Interface edits in a minibinder designed against a Corynebacterium YbjN domain-containing protein

The starting design was a helical minibinder of 80 residues that laid its third helix across the strands and adjoining loops of a YbjN domain-containing protein from Corynebacterium. All structures and binding effects described here were computed, not measured.

Target sequence: MTQTFAPVDQERIETVLDEFDLKHFRGEDGTTRTAFPGLVVFFQIEDFGFKVSTRWLATARSAEDIQTLRLESNTLNQMMMRIRLHPVVRADGTAVLLIEAPFFTTVGVTDQQLRQMLNFYFSGIHHVAEQMRGHLPHIVDELEA

Starting design: MEKIDELIKSTDKKSLKKLLKIIKKRIEEAKDKDKVKRETIKDVKEDVEVELDYLLFQGKIDGKTAKEIKKFVEEYEKAL

Here is the predicted structure of the unmutated complex.
Amino acid sequence: MTQTFAPVDQERIETVLDEFDLKHFRGEDGTTRTAFPGLVVFFQIEDFGFKVSTRWLATARSAEDIQTLRLESNTLNQMMMRIRLHPVVRADGTAVLLIEAPFFTTVGVTDQQLRQMLNFYFSGIHHVAEQMRGHLPHIVDELEA
Amino acid sequence: MEKIDELIKSTDKKSLKKLLKIIKKRIEEAKDKDKVKRETIKDVKEDVEVELDYLLFQGKIDGKTAKEIKKFVEEYEKAL
Repeated sequence: MTQTFAPVDQERIETVLDEFDLKHFRGEDGTTRTAFPGLVVFFQIEDFGFKVSTRWLATARSAEDIQTLRLESNTLNQMMMRIRLHPVVRADGTAVLLIEAPFFTTVGVTDQQLRQMLNFYFSGIHHVAEQMRGHLPHIVDELEA
Repeated sequence: MEKIDELIKSTDKKSLKKLLKIIKKRIEEAKDKDKVKRETIKDVKEDVEVELDYLLFQGKIDGKTAKEIKKFVEEYEKAL
């Protein structure tokens, strides 16, 4: 069969999401978005290819929880390839977690390569969420309650 | 704030009521005047957008309601 070899756009991403049986929608800015329990995922087309960003929905509010979030993010950042965890401390003193990965696809990628990229990324963010639940169960329980 | 109270009263969905109450609390905490509060309301706006995306994905909220809540937060930000 003919195999696509082309740059990535939102429609190609959405086609892969359809193949994965993942619901998705477009935000007002035109970005494709999907979600999993406690995770909201955004796909942004960039000059270098595309970037996938995920907001982990739990919020760290105490100094202890923020320190735990930072330390575990650093641990995971040392062990994970391509995927980077960014704890963000906000003006009100709370912290949230952003999980991001760039994919350099300007020359083009096949559909199989794109499926592998998204599969790799989704596996990574689920691993992050699982690790964070292990270390910060109370803020995950607050989110789910 | 009267509009968000009306939304809280009018919805039958428990998860949406919970979200609206959290949004109301965050906005009220950000009402204390000064420059730090303006930065806090920008963070609230970002949180609201993410949380509404999550509820839209779950089918717990429709697009019209999501737009109304986003508009409310934007109007509050502008009033600062």

Along helix 3, Asp43 hydrogen-bonded to the backbone of target Ala91, and Asp47 formed salt bridges with target Arg55 and Arg90. Binder Val50 rested on target Val40 and Arg55, while binder Asp53 touched target Phe25 and paired with target Arg33. Binder Tyr54 lay against target Ala35, Val40 and Leu57 and hydrogen-bonded to the backbone of target Gly38. Farther along, binder Phe57 covered target Lys23, Thr34 and Ala35.

In round 1, the binder carrying Lys21→Glu was predicted to bind about as tightly as the start, which remained the working design. Neither side chain at this helix 2 position made lasting contact with the target, which probably explained why reversing the charge mattered so little.

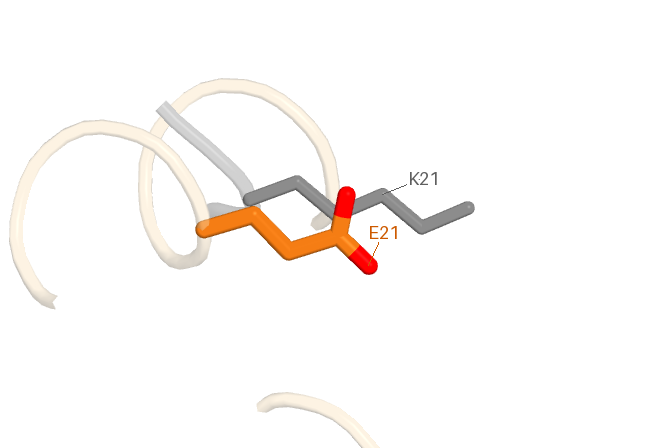
Binder edit Lys21→Glu, with the old side chain gray and the new one orange; target residues, blue in close-ups, were too distant to draw here. The close-ups each come from a single predicted structure, whose polar contacts are dashed; the discussion ignores those that don't recur across predictions.

In round 2, modelling Thr40→Leu suggested better binding, and the edit entered the working design. On helix 3, threonine had only grazed target Ala91 and Asp92, whereas leucine settled against both. Its larger nonpolar surface presumably covered this loop well enough to outweigh a lost salt bridge between binder Arg26 and target Asp92.

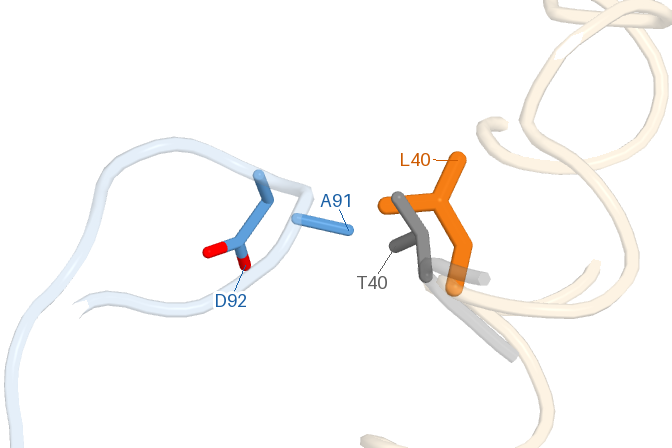
Thr40→Leu beside target Ala91 and Asp92.

In round 3, the predicted effect of Glu49→Pro was reduced engagement, and the edit was dropped. The glutamate's faint contact with target Arg33 disappeared, and binder Tyr54 left target Ala35, although some contacts formed elsewhere. Proline lacks the backbone amide hydrogen that a helix relies on, so distortion of helix 3 was a likely cause.

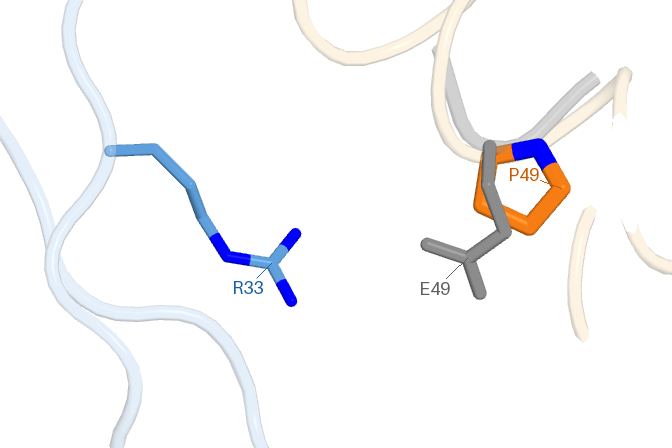
Glu49→Pro beside target Arg33.

In round 4, Leu40→Phe + Glu49→Arg + Leu56→Trp + Phe57→Glu was predicted to hurt binding severely and was discarded. Previously, binder Leu40 had covered the target's Ala91 loop, and binder Leu56 and Phe57 had shared target Phe25. The variant could not be placed reliably, leaving its contacts unknown. A charge replacing a packed ring, or added bulk elsewhere, could have contributed.

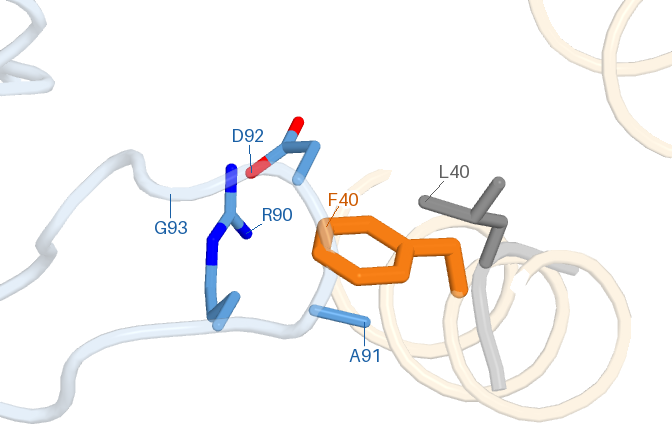
Leu40→Phe overlaid on the earlier design's pose, with target Arg90, Ala91, Asp92 and Gly93.

In round 5, the Leu40→His variant engaged the target less strongly in the model than the working design did, so leucine stayed. Histidine still lay against target Ala91 and Asp92 and even added a hydrogen bond to the former's backbone. That bond may not have repaid the cost of drawing a polar ring out of water.

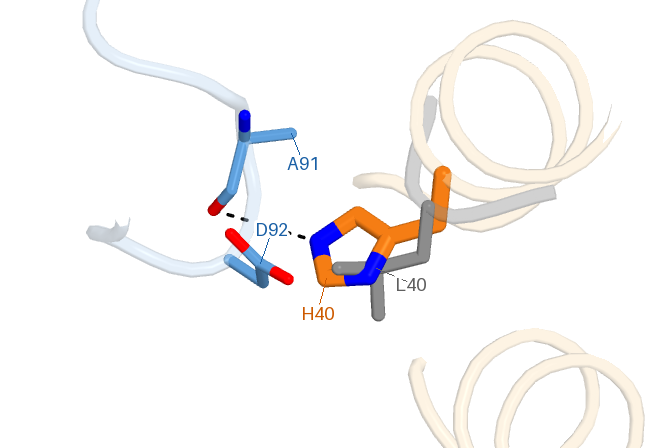
Leu40→His beside target Ala91 and Asp92.

Introduced in round 6, Asp47→Tyr greatly compromised the predicted affinity and was rejected. Aspartate had bridged target Arg55 and Arg90 from the middle of helix 3, and with tyrosine no dependable binding arrangement emerged. This lone edit suggested that the arginine pair needed a compact, negative partner that a bulky neutral ring could not replace.

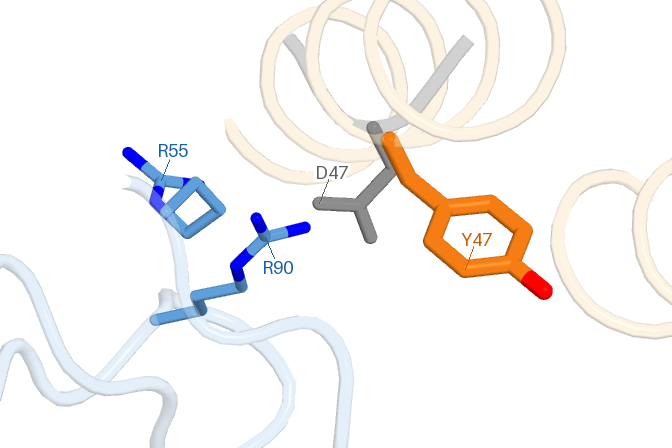
Asp47→Tyr with target Arg55 and Arg90.

In round 7, the binder carrying Arg26→Tyr + Val48→Pro + Val50→Leu + Tyr54→Phe was predicted to bind far more loosely and was set aside. Its position on the target was uncertain. Binder Val50 and Tyr54 had both rested on target Val40 and Leu57, and phenylalanine lacked the hydroxyl for bonding to target Gly38. Binder Val48 had made no regular contact, but proline there may have disrupted helix 3.

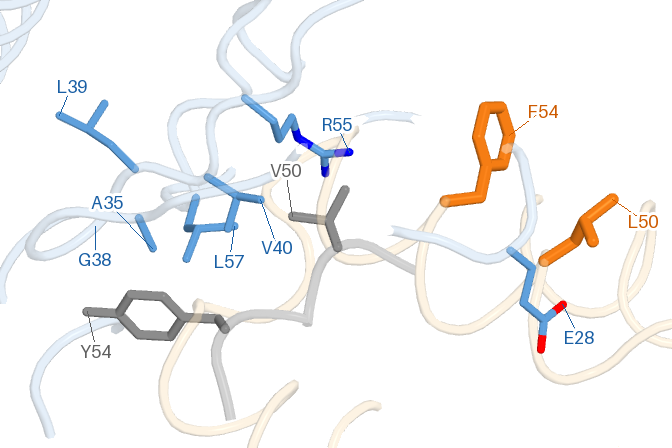
Tyr54→Phe + Val50→Leu overlaid on the earlier design's pose, near target Ala35, Gly38, Val40, Arg55 and Leu57.

In round 8, modelling Ser15→Ala + Leu56→Met pointed to better binding, and both edits were carried forward. Methionine kept leucine's contact with target Phe25, while binder Val50 reached target Phe42 and binder Phe57 reached target His24 and Arg33. Flexible methionine may have let helix 3 settle differently. Alternatively, alanine, which did not touch the target, may have steadied helix 2.

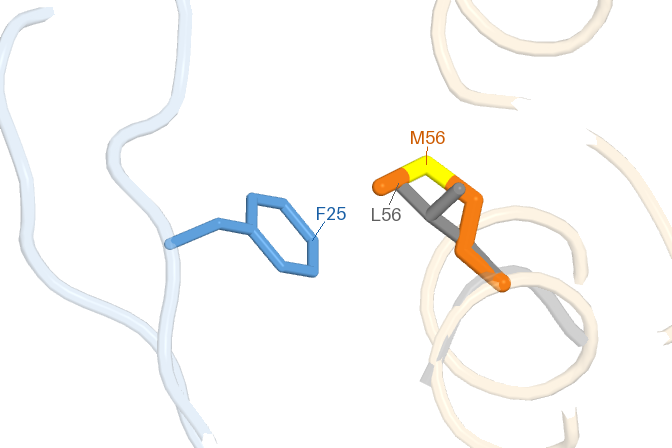
Leu56→Met beside target Phe25.

In round 9, the computed effect of Asp32→Lys + Phe57→Ile was improved engagement, and the pair joined the working design. Binder position 32, on helix 2, stayed off the target. Isoleucine gave up target Arg33 but retained target Lys23, His24, Phe25, Thr34 and Ala35, and binder Tyr54 regained target Ala35. The smaller hydrophobic side chain may have fitted better, although the charge reversal could also have helped.

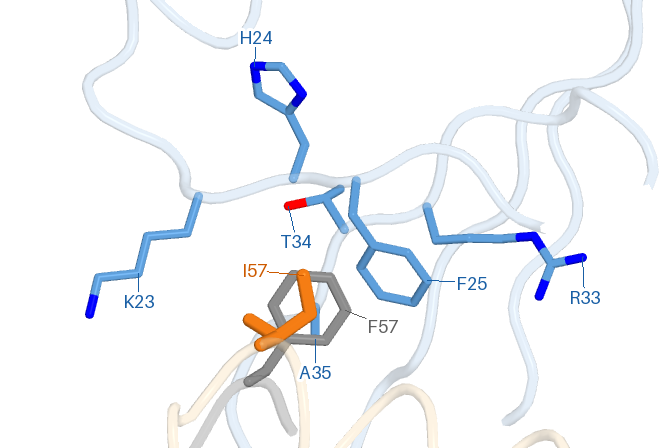
Phe57→Ile among target Lys23, His24, Phe25, Arg33, Thr34 and Ala35.

In round 10, Arg26→Tyr + Tyr54→Trp hurt predicted binding and was not kept. The first edit removed a positive charge near target Arg90, in principle a benefit, but made no new contact. Tryptophan touched target Phe36 while losing target Val40 and the hydrogen bond to target Gly38, suggesting a poorer fit for the larger ring. Binder Lys67 also lost its salt bridge to target Glu28.

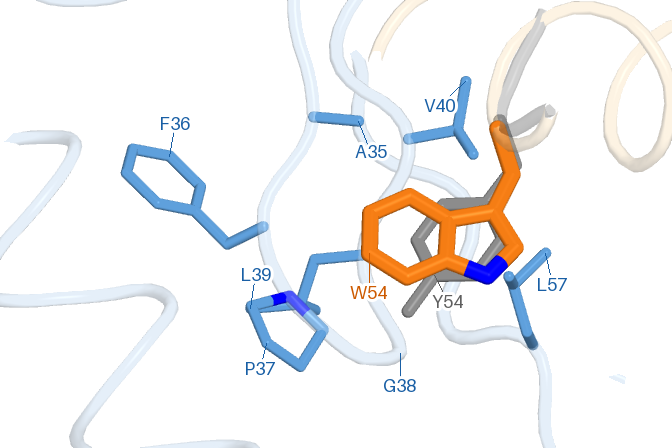
Tyr54→Trp among target Ala35, Phe36, Pro37, Gly38, Val40 and Leu57.

In round 11, the Gln58→Arg variant was expected to engage the target about as strongly as the working design, which stood unchanged. Glutamine, late in helix 3, had no persistent partner, and arginine merely brushed target Pro37. The salt bridge from binder Lys67 to target Glu28 vanished with no evident net cost.

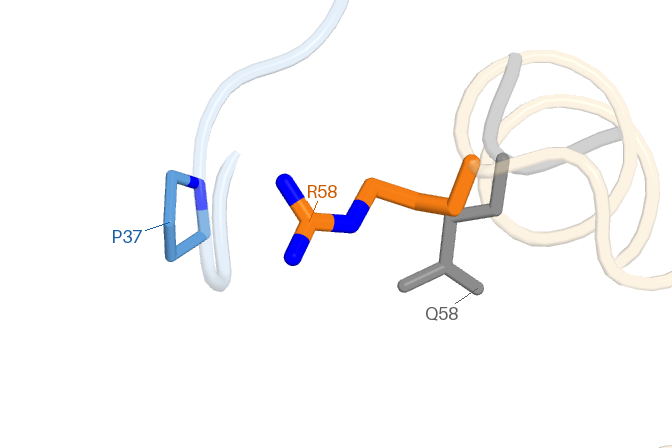
Gln58→Arg beside target Pro37.

Introduced in round 12, Leu40→Thr + Ile57→Phe lowered the computed affinity, and both reversions were discarded. Threonine again only skimmed target Ala91 and Asp92, while phenylalanine recovered target Arg33 and binder Arg26 paired again with target Asp92. Poorer coverage of the loop was a plausible cause, in line with round 2, but the share due to binder position 57 remained unresolved.

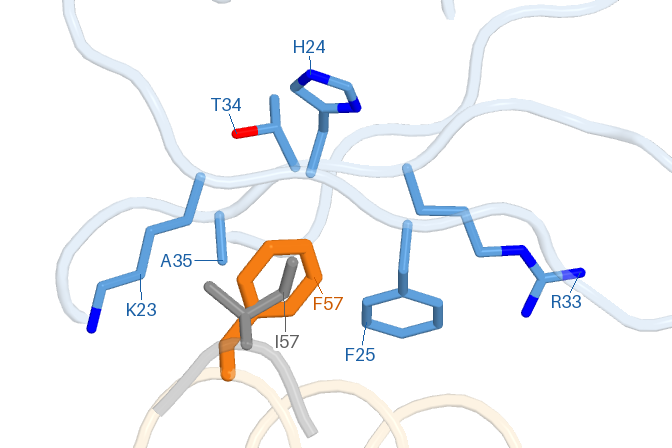
Ile57→Phe among target Lys23, His24, Phe25, Arg33, Thr34 and Ala35.

In round 13, the binder carrying Tyr54→Phe + Met56→Gly was modelled as binding more loosely and was dropped. Phenylalanine preserved the ring's packing but not the hydrogen bond to target Gly38. Glycine surrendered the contact with target Phe25 and also tends to destabilize helices. Any of these changes could have accounted for the decline.

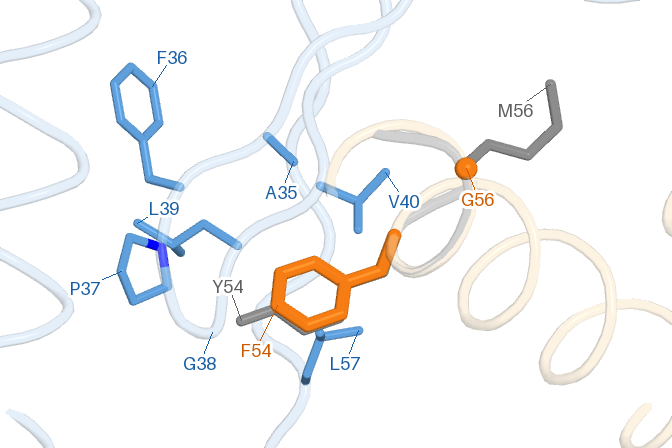
Tyr54→Phe + Met56→Gly with target Ala35, Pro37, Gly38, Val40 and Leu57.

In round 14, calculations on Val50→Leu + Asp53→Asn suggested much poorer binding, and neither edit was retained. Leucine added contact with target Phe42, and asparagine reduced the salt bridge with target Arg33 to a hydrogen bond. Binder Asp43 and Tyr54 both lost their hydrogen bonds to the target backbone, possibly because the larger leucine displaced helix 3.

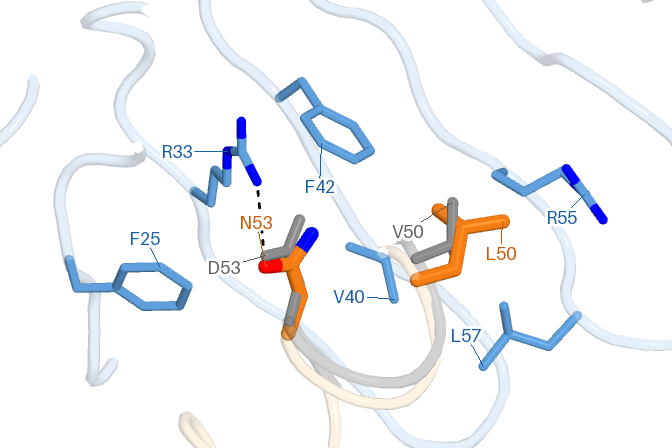
Val50→Leu + Asp53→Asn with target Phe25, Arg33, Val40, Phe42, Arg55 and Leu57.

In round 15, the predicted effect of Asp34→Glu + Val44→Leu + Asp53→Ser + Gln58→Arg was stronger engagement, and the whole set passed into the working design. Of the new side chains, only serine touched the target, resting on its Phe25 and hydrogen-bonding to its Arg33 in place of the salt bridge. Binder Glu49 now leaned on target Arg33, and binder Lys70 paired with target Glu28. No single edit could be credited, but the dispensable salt bridge made Val50→Leu the likelier problem in round 14.

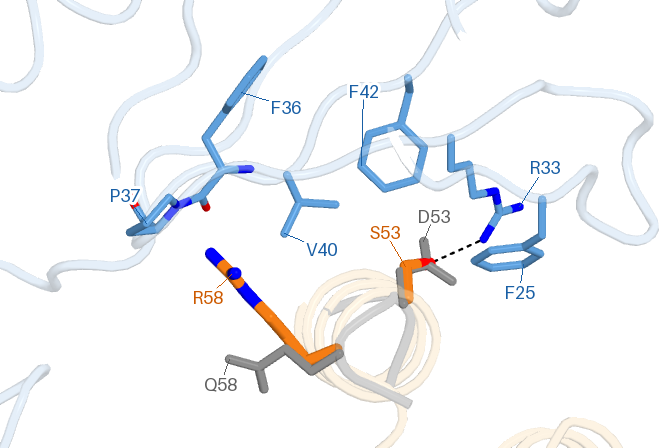
Asp53→Ser + Gln58→Arg with target Phe25, Arg33, Phe36, Pro37, Val40 and Phe42.

In round 16, Ile8→Lys + Lys21→Glu was roughly neutral for predicted binding and was not adopted. These positions on helices 1 and 2 had no sustained target contact before or after, consistent with their tolerance of altered charge.

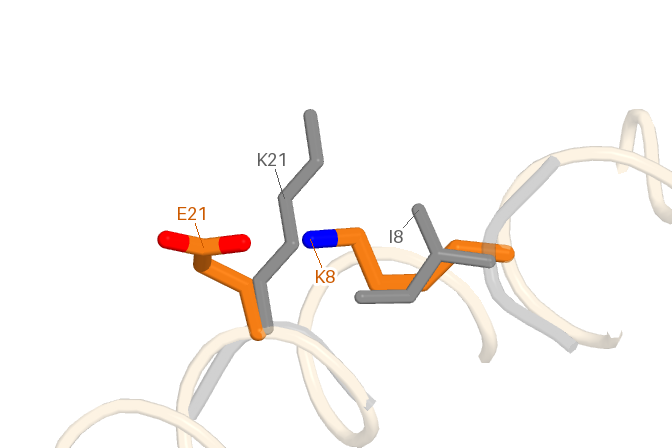
Ile8→Lys + Lys21→Glu, with no target residue near enough to draw.

In round 17, the Val36→Gly + Leu80→Val variant was computed to engage the target about as strongly as the working design, which was retained. Both edits trimmed nonpolar side chains in binder loops, and neither position took a regular part in the interface in either form.

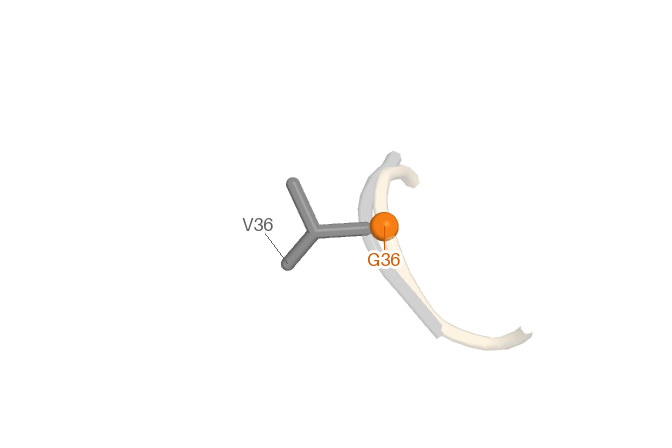
Val36→Gly, with no target residue near enough to draw.

Introduced in round 18, Ser53→Leu + Met56→Val + Ile57→Val + Arg58→Ile weakened the predicted affinity and was rejected. Binder Leu53 touched target Arg33 and Val40 but could not supply serine's hydrogen bond. Binder Val56 still met target Phe25, whereas the shortened binder Val57 lost target Lys23, His24 and Thr34. Binder Tyr54 also lost its bond to target Gly38, so polar and packing losses may have acted together.

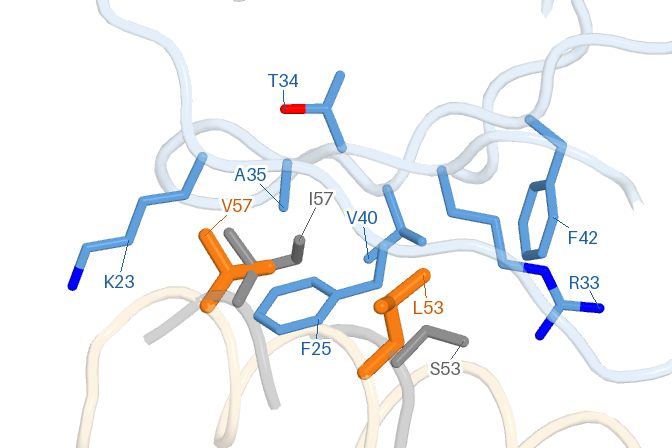
Ile57→Val + Ser53→Leu with target Lys23, Phe25, Arg33, Thr34, Ala35 and Val40.

In round 19, the binder carrying Lys14→Pro + Glu51→Met was predicted to bind much like the working design and did not replace it. Binder position 14, on helix 2, remained clear of the target. Glutamate had lightly touched target Leu57, and methionine instead lay against target Leu143, while binder Lys67 lost its salt bridge to target Glu28. The new nonpolar contact brought no apparent net gain.

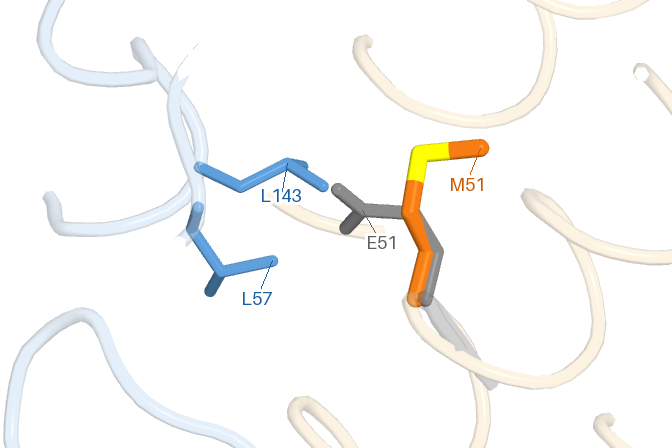
Glu51→Met with target Leu57 and Leu143.

The best design overall was the one reached in round 15: MEKIDELIKSTDKKALKKLLKIIKKRIEEAKKKEKVKRELIKDLKEDVEVELSYLMIRGKIDGKTAKEIKKFVEEYEKAL

It carried Ser15→Ala + Asp32→Lys + Asp34→Glu + Thr40→Leu + Val44→Leu + Asp53→Ser + Leu56→Met + Phe57→Ile + Gln58→Arg. It was predicted to bind far better than the start, and its interface was modelled with confidence.

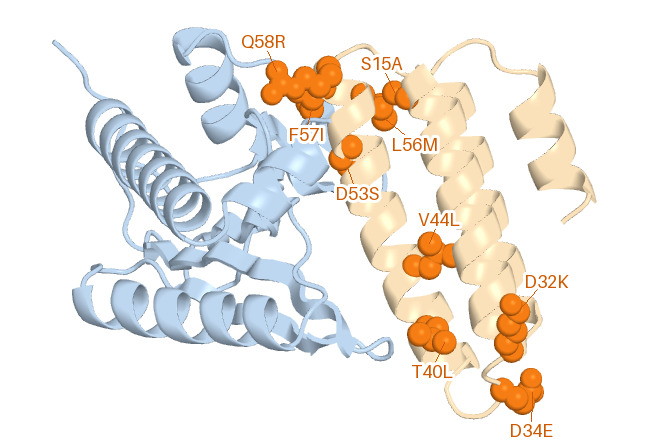
The final complex, with the target pale blue, the binder pale orange and side chains differing from the start shown as orange spheres.

Taken together, the predictions favored a binder whose third helix matched both the charged and the nonpolar patches of this target. Single edits gave the clearest support to binder Asp47, opposite target Arg55 and Arg90, and to binder Leu40, which outperformed threonine and histidine on the target's Ala91 loop. Grouped edits pointed more tentatively to a compact valine at binder position 50 and a tyrosine at 54, combining ring packing with a hydrogen bond to target Gly38. They also favored methionine at binder position 56 and isoleucine at 57, around target Phe25. In the best design, binder Asp43 held the backbone of target Ala91, binder Glu49 and a small polar Ser53 met target Arg33, and Lys67 and Lys70 on helix 4 paired with target Glu28.

The predictions disfavored proline within helix 3 and an aromatic ring in place of binder Asp47. With less certainty, they argued against enlarging binder Val50, exchanging binder Tyr54 for another aromatic residue, or cutting binder positions 56 and 57 back until they lost their hold on the target.